Researcher: The target is a RidA family protein from Kribbella, possibly a single domain of it: MTISRTNPDGLHSTPGYHHVTKVQADTLIYLAGQCPLAPSGDLAEGGLNGQTAQVIDNILTALAAAGAGPDDVVRTVIYVNSSDRDELGAVWTQLNESPLAPAFASASTLLGVAQLGFTGQLVEIDVTAAL

The starting binder is an antibody Fv, numbered sequentially along each chain: VH: QVQLVQSGAEVKKPGSSVKVSCKASGYTISVYISHWVRQAPGQGLEWIGYILEGMDHLEYNQKFKDKATITADESTNTAYMELSSLRSEDTAVYYCARWQRGLLYWGQGTLVTVSS VL: DIQMTQSPSTLSASVGDRVTITCSASSSVYQIHWYQQKPGKAPKLLIYTIKTRYSGVPARFSGSGSGTEFTLTISSLQPDDFATYYCHQTSYSDRTFGQGTKVEVK

Predicted complex (target, then binder):
Amino acid sequence: MTISRTNPDGLHSTPGYHHVTKVQADTLIYLAGQCPLAPSGDLAEGGLNGQTAQVIDNILTALAAAGAGPDDVVRTVIYVNSSDRDELGAVWTQLNESPLAPAFASASTLLGVAQLGFTGQLVEIDVTAAL
Amino acid sequence: QVQLVQSGAEVKKPGSSVKVSCKASGYTISVYISHWVRQAPGQGLEWIGYILEGMDHLEYNQKFKDKATITADESTNTAYMELSSLRSEDTAVYYCARWQRGLLYWGQGTLVTVSS
Amino acid sequence: DIQMTQSPSTLSASVGDRVTITCSASSSVYQIHWYQQKPGKAPKLLIYTIKTRYSGVPARFSGSGSGTEFTLTISSLQPDDFATYYCHQTSYSDRTFGQGTKVEVK
């Protein structure tokens, strides 16, 4: 299994992710979009920061259950319920300063969105890993 | 090899301002999160803020929001922090630091002394 | 805001002693780091993410804890270990340091 992460000449400098993640692997692992719900089903407290913390923990748990870790992540899509780009930046920073940080070195997309699926939900992260 | 080299010590009068520089080598500052931390004489560490220049994004500790201005210049690979309206309680050593699994790489510190 | 309270503030110890420093958070945190600082020097990362030693940090340093209570332990204090130690939470946006614990010669 090989994962290479590159920023080719001719593309802009990036704030941590790589433009290209190339994967040669036996197994693909798709996580469902991870939501900021505790195991109880309750929405995590603490606004965007607290909800992002819960999503980080949920992704780490789901990856571990699949026999994977943050370094095995090859693709992320980050959805933030916000029209404020500073909130997007705060989420990106929180993710890159968390134990999940190696995941965001791979090909990543960060979006502000108008709505997410659960009442009060501010963040959701879609993760693909490979083994 | 990652290295952060800060500008030299400053002695300033109350009401003036100071700009501390932090020149990075061994990496590109726009790619990583640069933090600023201060330490008043005989005191502990206080987080001031960070900049992620590559996203044109920064955050401040609320205590320092009206005191500090953090910037970066990718062309010189240098982060800056400017302190305004200096008072004697702003006397401290100011550090820049880069995140990697914690604040791993630190500048040597810049002593800013505010006195009449 | 997450308040981080270290205890003790000052600790007198002899070479060979087991030293325990605690850090209490006002709310649950999942990401705590420990730093060592000697006078006139920048802090130095020892332990990241509660218990992982940074490369080159001696095995006598260990971290543990969860929730609101965290511990840095030095199993057998060495002359190089007389310093001030700080915990640092980065689970939440305020990125709070503890007030520090000075370990000094008895």

Where does it sit?

Modeller: Mainly on the target's helical stretch from Arg85 to Glu97, plus loop residues Pro15 and Pro99. VH CDR-H2 covers one end, while VH His35, VH Trp99 and VL Arg95 surround target Glu97. All structures here are computed, and every effect on binding comes from calculation rather than experiment. Each variant is compared with the baseline, the best design so far.

Researcher: What does VH His57Phe do?

Modeller: This CDR-H2 histidine lies against target Asp86, Gly89 and Ala90, hydrogen-bonding to the Ala90 backbone. The substitution is predicted to be severely damaging, leaving no reliable binding pose. Phenylalanine cannot make that bond, which may matter in this setting.

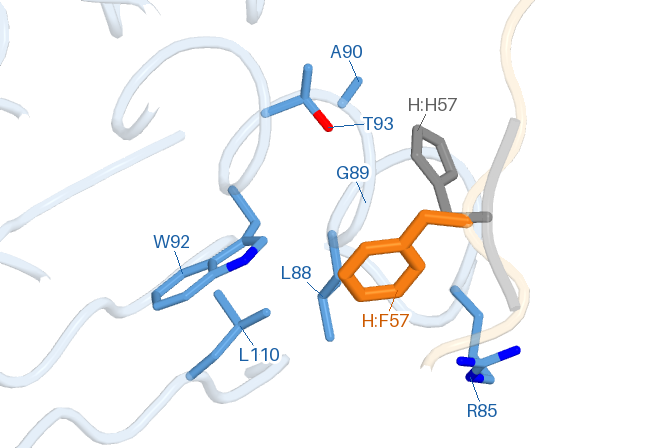
VH His57Phe near target Gly89, Ala90 and Trp92, with the old side chain gray, the new orange and target residues blue. Dashes in these pictures mark polar contacts in a single prediction; some don't hold up in repeat predictions, and the text doesn't count them.

Researcher: And VH Asp56Asn?

Modeller: Asp56 only grazes target Arg85. The change is predicted to be tolerated. Asparagine grazes it too, so the negative charge probably contributes little.

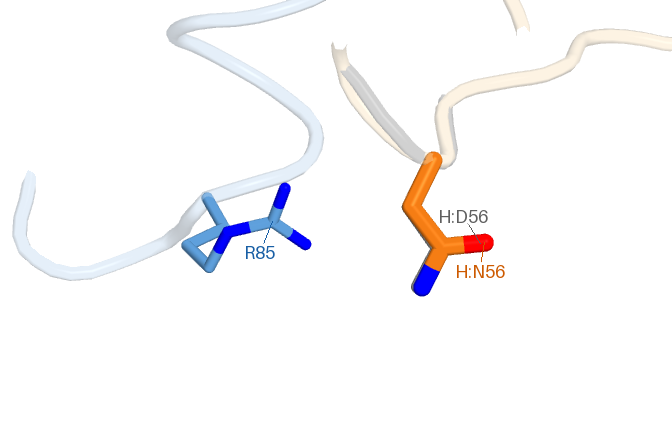
VH Asp56Asn beside target Arg85.

Researcher: What about VH Ser30Thr, Val31Ala and His57Leu with VL Tyr92Leu?

Modeller: VH Ser30 and Val31 skim the target loop around Pro15, His57 sits on the helix, and VL Tyr92 brushes target Asn49. Together the substitutions are predicted to be heavily damaging. No dependable pose emerges. Losing the histidine's hydrogen bond is one suspect, but none is isolated.

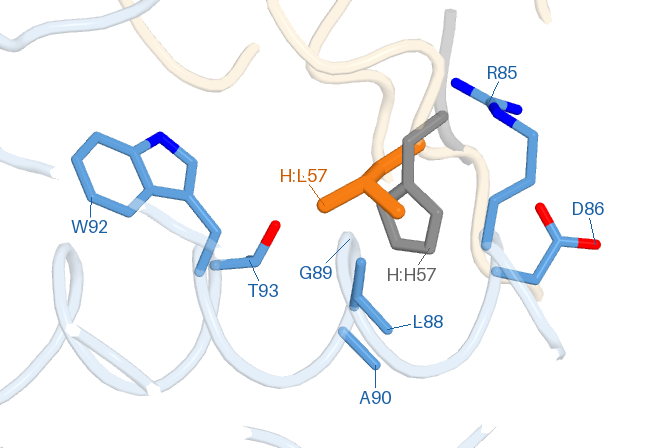
VH His57Leu laid onto the earlier pose, near target Asp86, Gly89 and Ala90.

Researcher: Suppose VH Ser30Thr comes with VH Glu53Thr?

Modeller: Ser30 lightly touches target Thr14 and Pro15; Glu53 has no steady contact. This pair is predicted to be advantageous and becomes the baseline. VH Thr30 hydrogen-bonds to target Ser13, while Thr53 stays clear. VH Leu52 moves from target Pro15 to Trp92, VH Met55 reaches Leu110, and VH His57 bonds to Asp86. CDR-H2 seems better seated, though either substitution could be responsible.

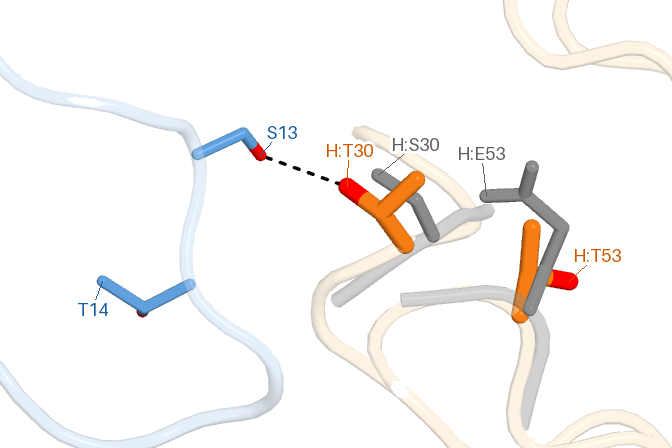
VH Ser30Thr and Glu53Thr, with target Ser13 and Thr14.

Researcher: How about VH Tyr50Glu and Leu52Ala with VL Thr90Leu and Ser91Met?

Modeller: VH Tyr50 rests on and hydrogen-bonds to target Thr93, and VH Leu52 meets Trp92. The VL pair barely reaches target Glu97, Asn49 and Gln94. The set is predicted to be severely damaging, with no trustworthy pose. Stripping two large side chains from the helix and adding an acid near target Glu97 could explain it, as could the bulkier VL residues.

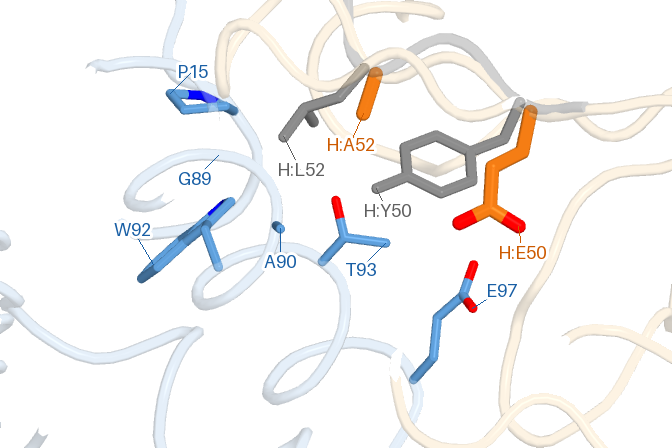
VH Tyr50Glu and Leu52Ala laid onto the earlier pose, near target Trp92, Thr93 and Glu97.

Researcher: What does VH His57Phe do on this baseline?

Modeller: The histidine now hydrogen-bonds to both target Asp86 and the Ala90 backbone. The substitution is again predicted to be very damaging. The pose is unresolved, suggesting that this arrangement relies on those bonds.

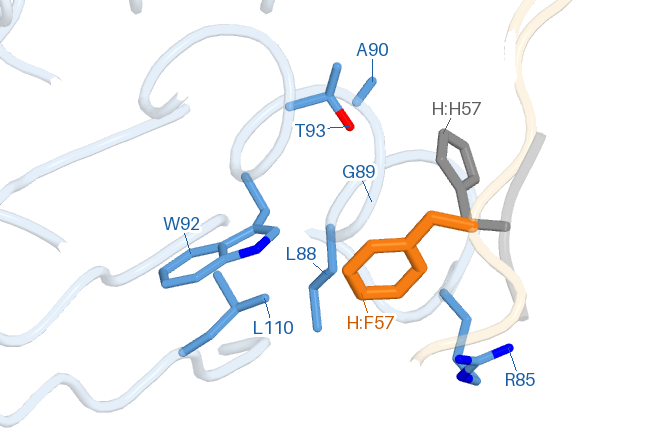
VH His57Phe near target Gly89, Ala90 and Thr93.

Researcher: And VH Leu58Ile?

Modeller: Leu58 has no steady target contact. Isoleucine is predicted to be advantageous and joins the baseline. It makes no contact either, but VH Leu52 gains target Gly89, and VH His57 bonds to the Asp86 backbone. The beta-branched side chain may steady CDR-H2.

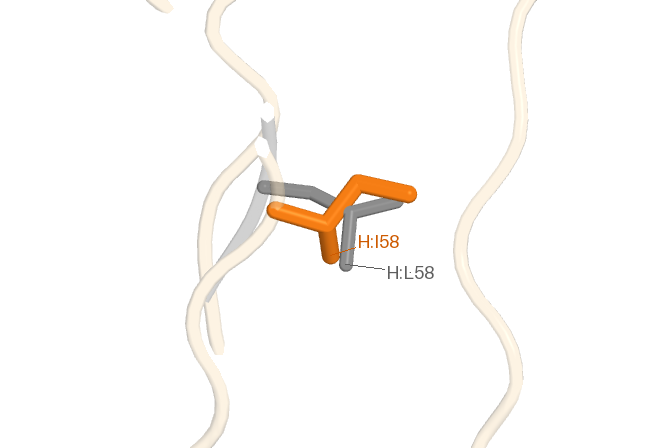
VH Leu58Ile, with no target residue close enough to draw.

Researcher: What about VH Tyr32Asp, His57Phe and Leu103Asp with VL Ile32Leu?

Modeller: Only His57 has steady contacts, with target Asp86, Gly89 and Ala90, including its hydrogen bonds. The combination is predicted to be advantageous, and all four carry forward. The pose shifts, and Phe57 covers the same residues without those bonds. VH Val31 gains target Pro15, VL Tyr30 moves from Ala53 to Glu45 and Gly46, and VH Thr30 loses Ser13. The other substitutions, though still out of contact, may permit a pose where a nonpolar ring suits the small glycine and alanine. None earns individual credit.

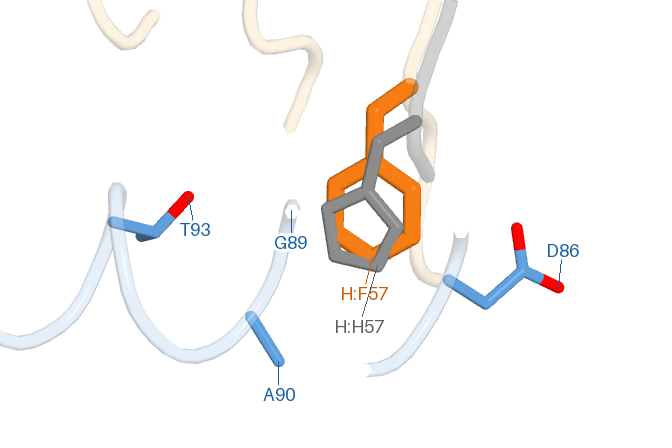
VH His57Phe with target Asp86, Gly89, Ala90 and Thr93.

Researcher: And VH Gly54Asp with Met55Leu?

Modeller: Gly54 skims target Pro15. Met55 contacts target Pro15, Gly89, Trp92 and Leu110, and its backbone bonds to Arg85. This variant is predicted to be damaging. Asp54 bonds to target Ser13 and meets Thr14 and Pro15, but Leu55 keeps only Pro15 and Arg85. Leucine probably lacks methionine's reach, although replacing the flexible glycine may also cost something.

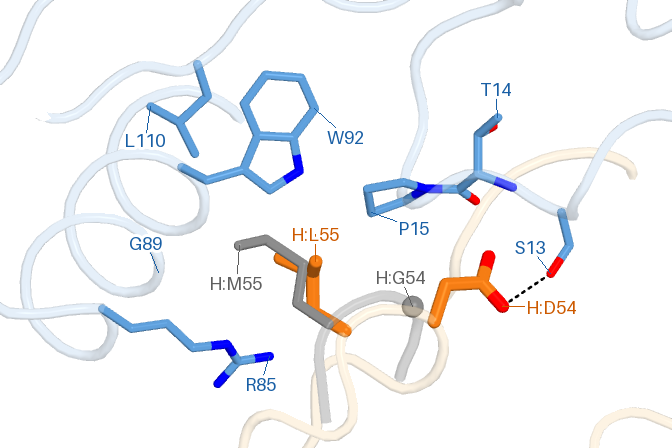
VH Met55Leu and Gly54Asp, with target Ser13, Pro15, Trp92 and Leu110.

Researcher: What does VH Arg101Gly do?

Modeller: This CDR-H3 arginine just brushes target His18. Its removal is predicted to be tolerated, and the baseline stays. Glycine makes no steady contact, while VH Val31 gains target Asn96. The arginine seems dispensable here.

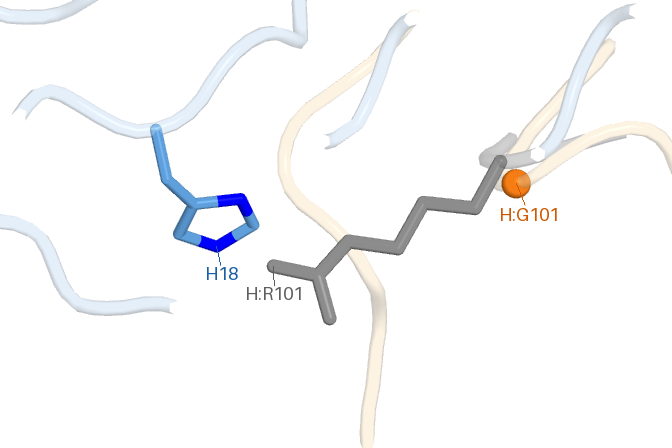
VH Arg101Gly near target His18.

Researcher: And VL Asp94Ser?

Modeller: Asp94, in CDR-L3, has no steady contact. Serine is predicted to be advantageous and is kept. It stays off the target too, but VH Thr30 gains a backbone bond with target Gly16 and contact with His18, and VH Glu74 bonds to Ser13. VL Thr90 and Ser91 lose bonds to target Asn49, and VH Val31 leaves Pro15. Removing a negative charge may help against this acidic target, though the contacts show no direct cause.

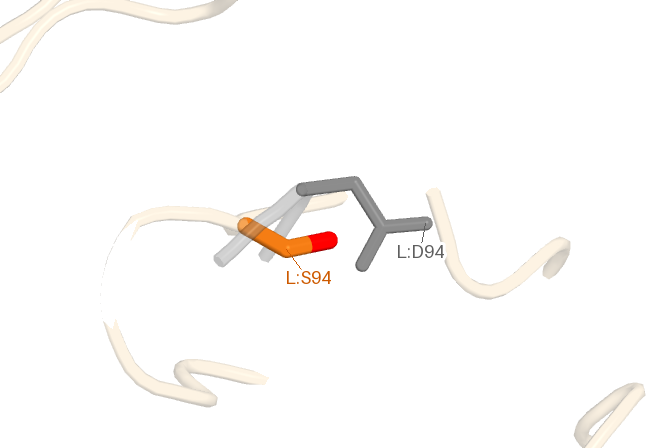
VL Asp94Ser, with no target residue close enough to draw.

Researcher: How does VL Tyr92Ser fare?

Modeller: Tyr92 now nestles among target Leu48, Asn49, Ala90, Val91 and Gln94, hydrogen-bonding to Gln94. Serine is predicted to be damaging. It holds none of these contacts, presumably being too short, and VL Ser91 regaining target Asn49 does not compensate.

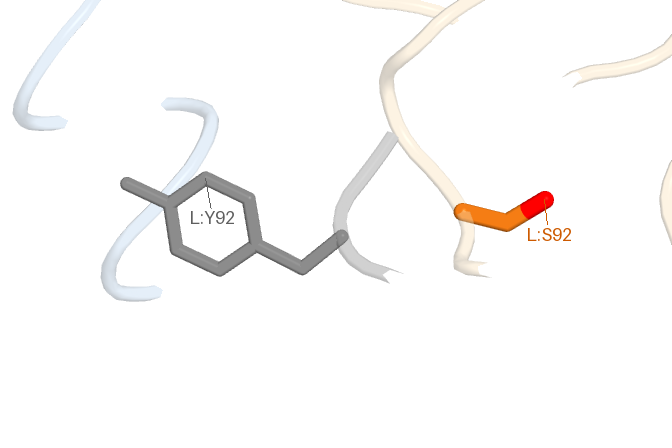
VL Tyr92Ser, with the old binder laid onto the new pose and no target residue close enough to draw.

Researcher: What about VH Ile29Tyr with Leu52Asp?

Modeller: Ile29 has no steady contact, while Leu52 leans on target Trp92. The pair is predicted to be severely damaging. Tyr29 reaches target His18, but Asp52 only grazes Trp92 and Thr93, and VH Thr30 loses Gly16 and His18. A charge probably suits that nonpolar surface poorly.

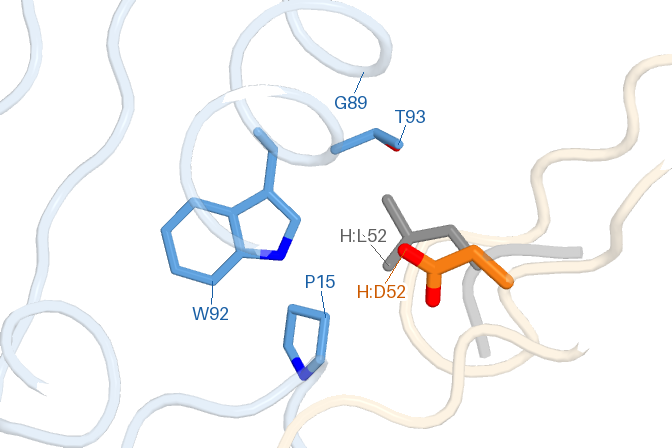
VH Leu52Asp near target Pro15, Gly89, Trp92 and Thr93.

Researcher: And VH Leu52Asp with VH Val31Ala?

Modeller: Leu52 meets target Trp92, and Val31 contacts Gly16 and Asn96. This too is predicted to be strongly damaging. Ala31 moves to target Pro15, and Asp52 bonds to Thr93, while VH Tyr50 loses its own bond there. VH Thr30 again loses its contacts. The shared aspartate is the likely cause, though it never appears alone.

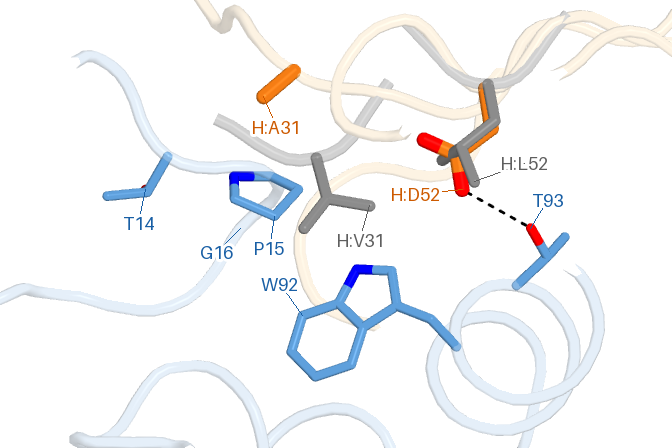
VH Val31Ala and Leu52Asp near target Pro15, Trp92 and Thr93, with the old binder laid onto the new pose.

Researcher: How about VH Ile33Leu with VL Tyr92Arg?

Modeller: Ile33 touches target Thr93, Asn96 and Glu97, and Tyr92 fills the patch between Leu48 and Gln94. These substitutions are predicted to be damaging. Leu33 loses Asn96, Arg92 finds no steady contact, and VH Thr30 slips off Gly16 and His18. Given the serine result, the missing ring probably matters, and length alone seems no substitute.

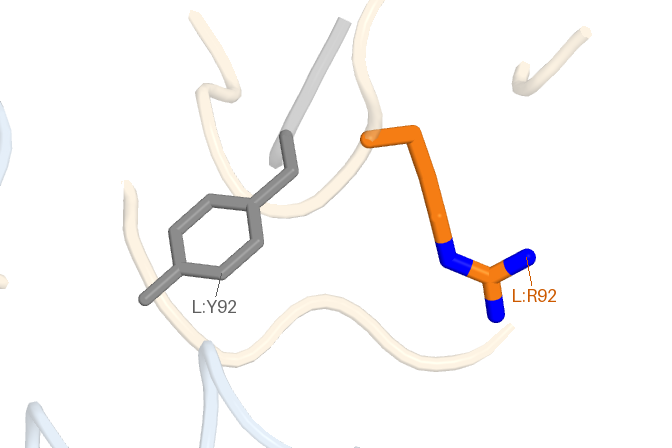
VL Tyr92Arg, with the old binder laid onto the new pose and no target residue close enough to draw.

Researcher: And VH Phe57Met with VL Tyr48Phe?

Modeller: Phe57 covers target Asp86, Gly89 and Ala90; framework Tyr48 lies against Ser98 and Pro99. The pair is predicted to be tolerated, leaving the baseline unchanged. Both keep their contacts, though VH Ile33 loses target Asn96 and Glu97. Nonpolar bulk appears sufficient at both positions in this pose.

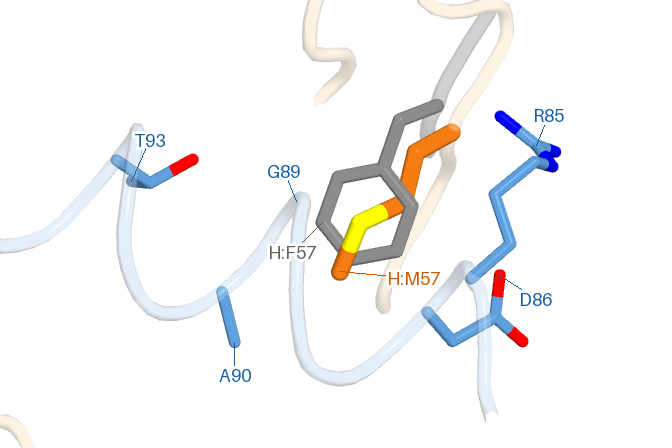
VH Phe57Met with target Asp86, Gly89 and Ala90.

Researcher: Which design is best overall?

Modeller: The one carrying VH Ser30Thr, Tyr32Asp, Glu53Thr, His57Phe, Leu58Ile and Leu103Asp with VL Ile32Leu and Asp94Ser: VH: QVQLVQSGAEVKKPGSSVKVSCKASGYTITVDISHWVRQAPGQGLEWIGYILTGMDFIEYNQKFKDKATITADESTNTAYMELSSLRSEDTAVYYCARWQRGDLYWGQGTLVTVSS VL: DIQMTQSPSTLSASVGDRVTITCSASSSVYQLHWYQQKPGKAPKLLIYTIKTRYSGVPARFSGSGSGTEFTLTISSLQPDDFATYYCHQTSYSSRTFGQGTKVEVK

It is predicted to bind far better than the start, with a confidently modelled interface.

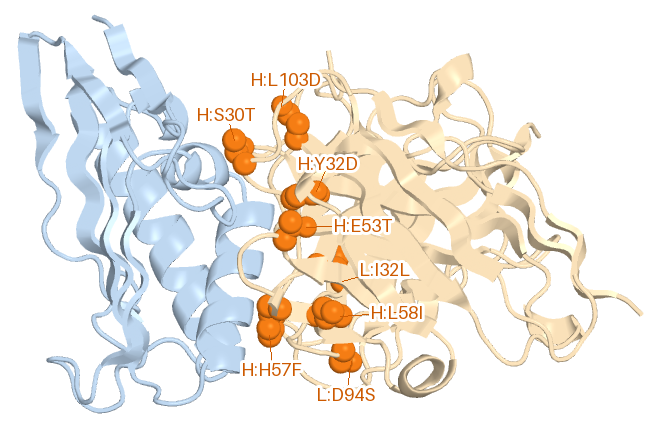
The final complex, target pale blue and binder pale orange, with side chains that differ from the start as orange spheres.

Researcher: What does this target want from a binder?

Modeller: The predictions favor nonpolar coverage of its helix: leucine at VH 52 against target Trp92, methionine at VH 55 reaching Leu110, and tyrosine at VL 92 beside Val91 and Gln94. VH Tyr50 bonds to target Thr93, and VH Thr30 holds the Gly16 loop. Target Glu97 keeps a hydrogen bond from VH His35 and a salt bridge from VL Arg95, though neither is varied. VH 57 depends on context, with histidine favored in the earlier pose and phenylalanine or methionine accepted in the shifted one. Noncontacting positions also count, with isoleucine favored at VH 58 and serine at VL 94.

The predictions disfavor serine or arginine at VL 92 and, on evidence from combined substitutions, acids at VH 50 and 52 or aspartate and leucine at VH 54 and 55.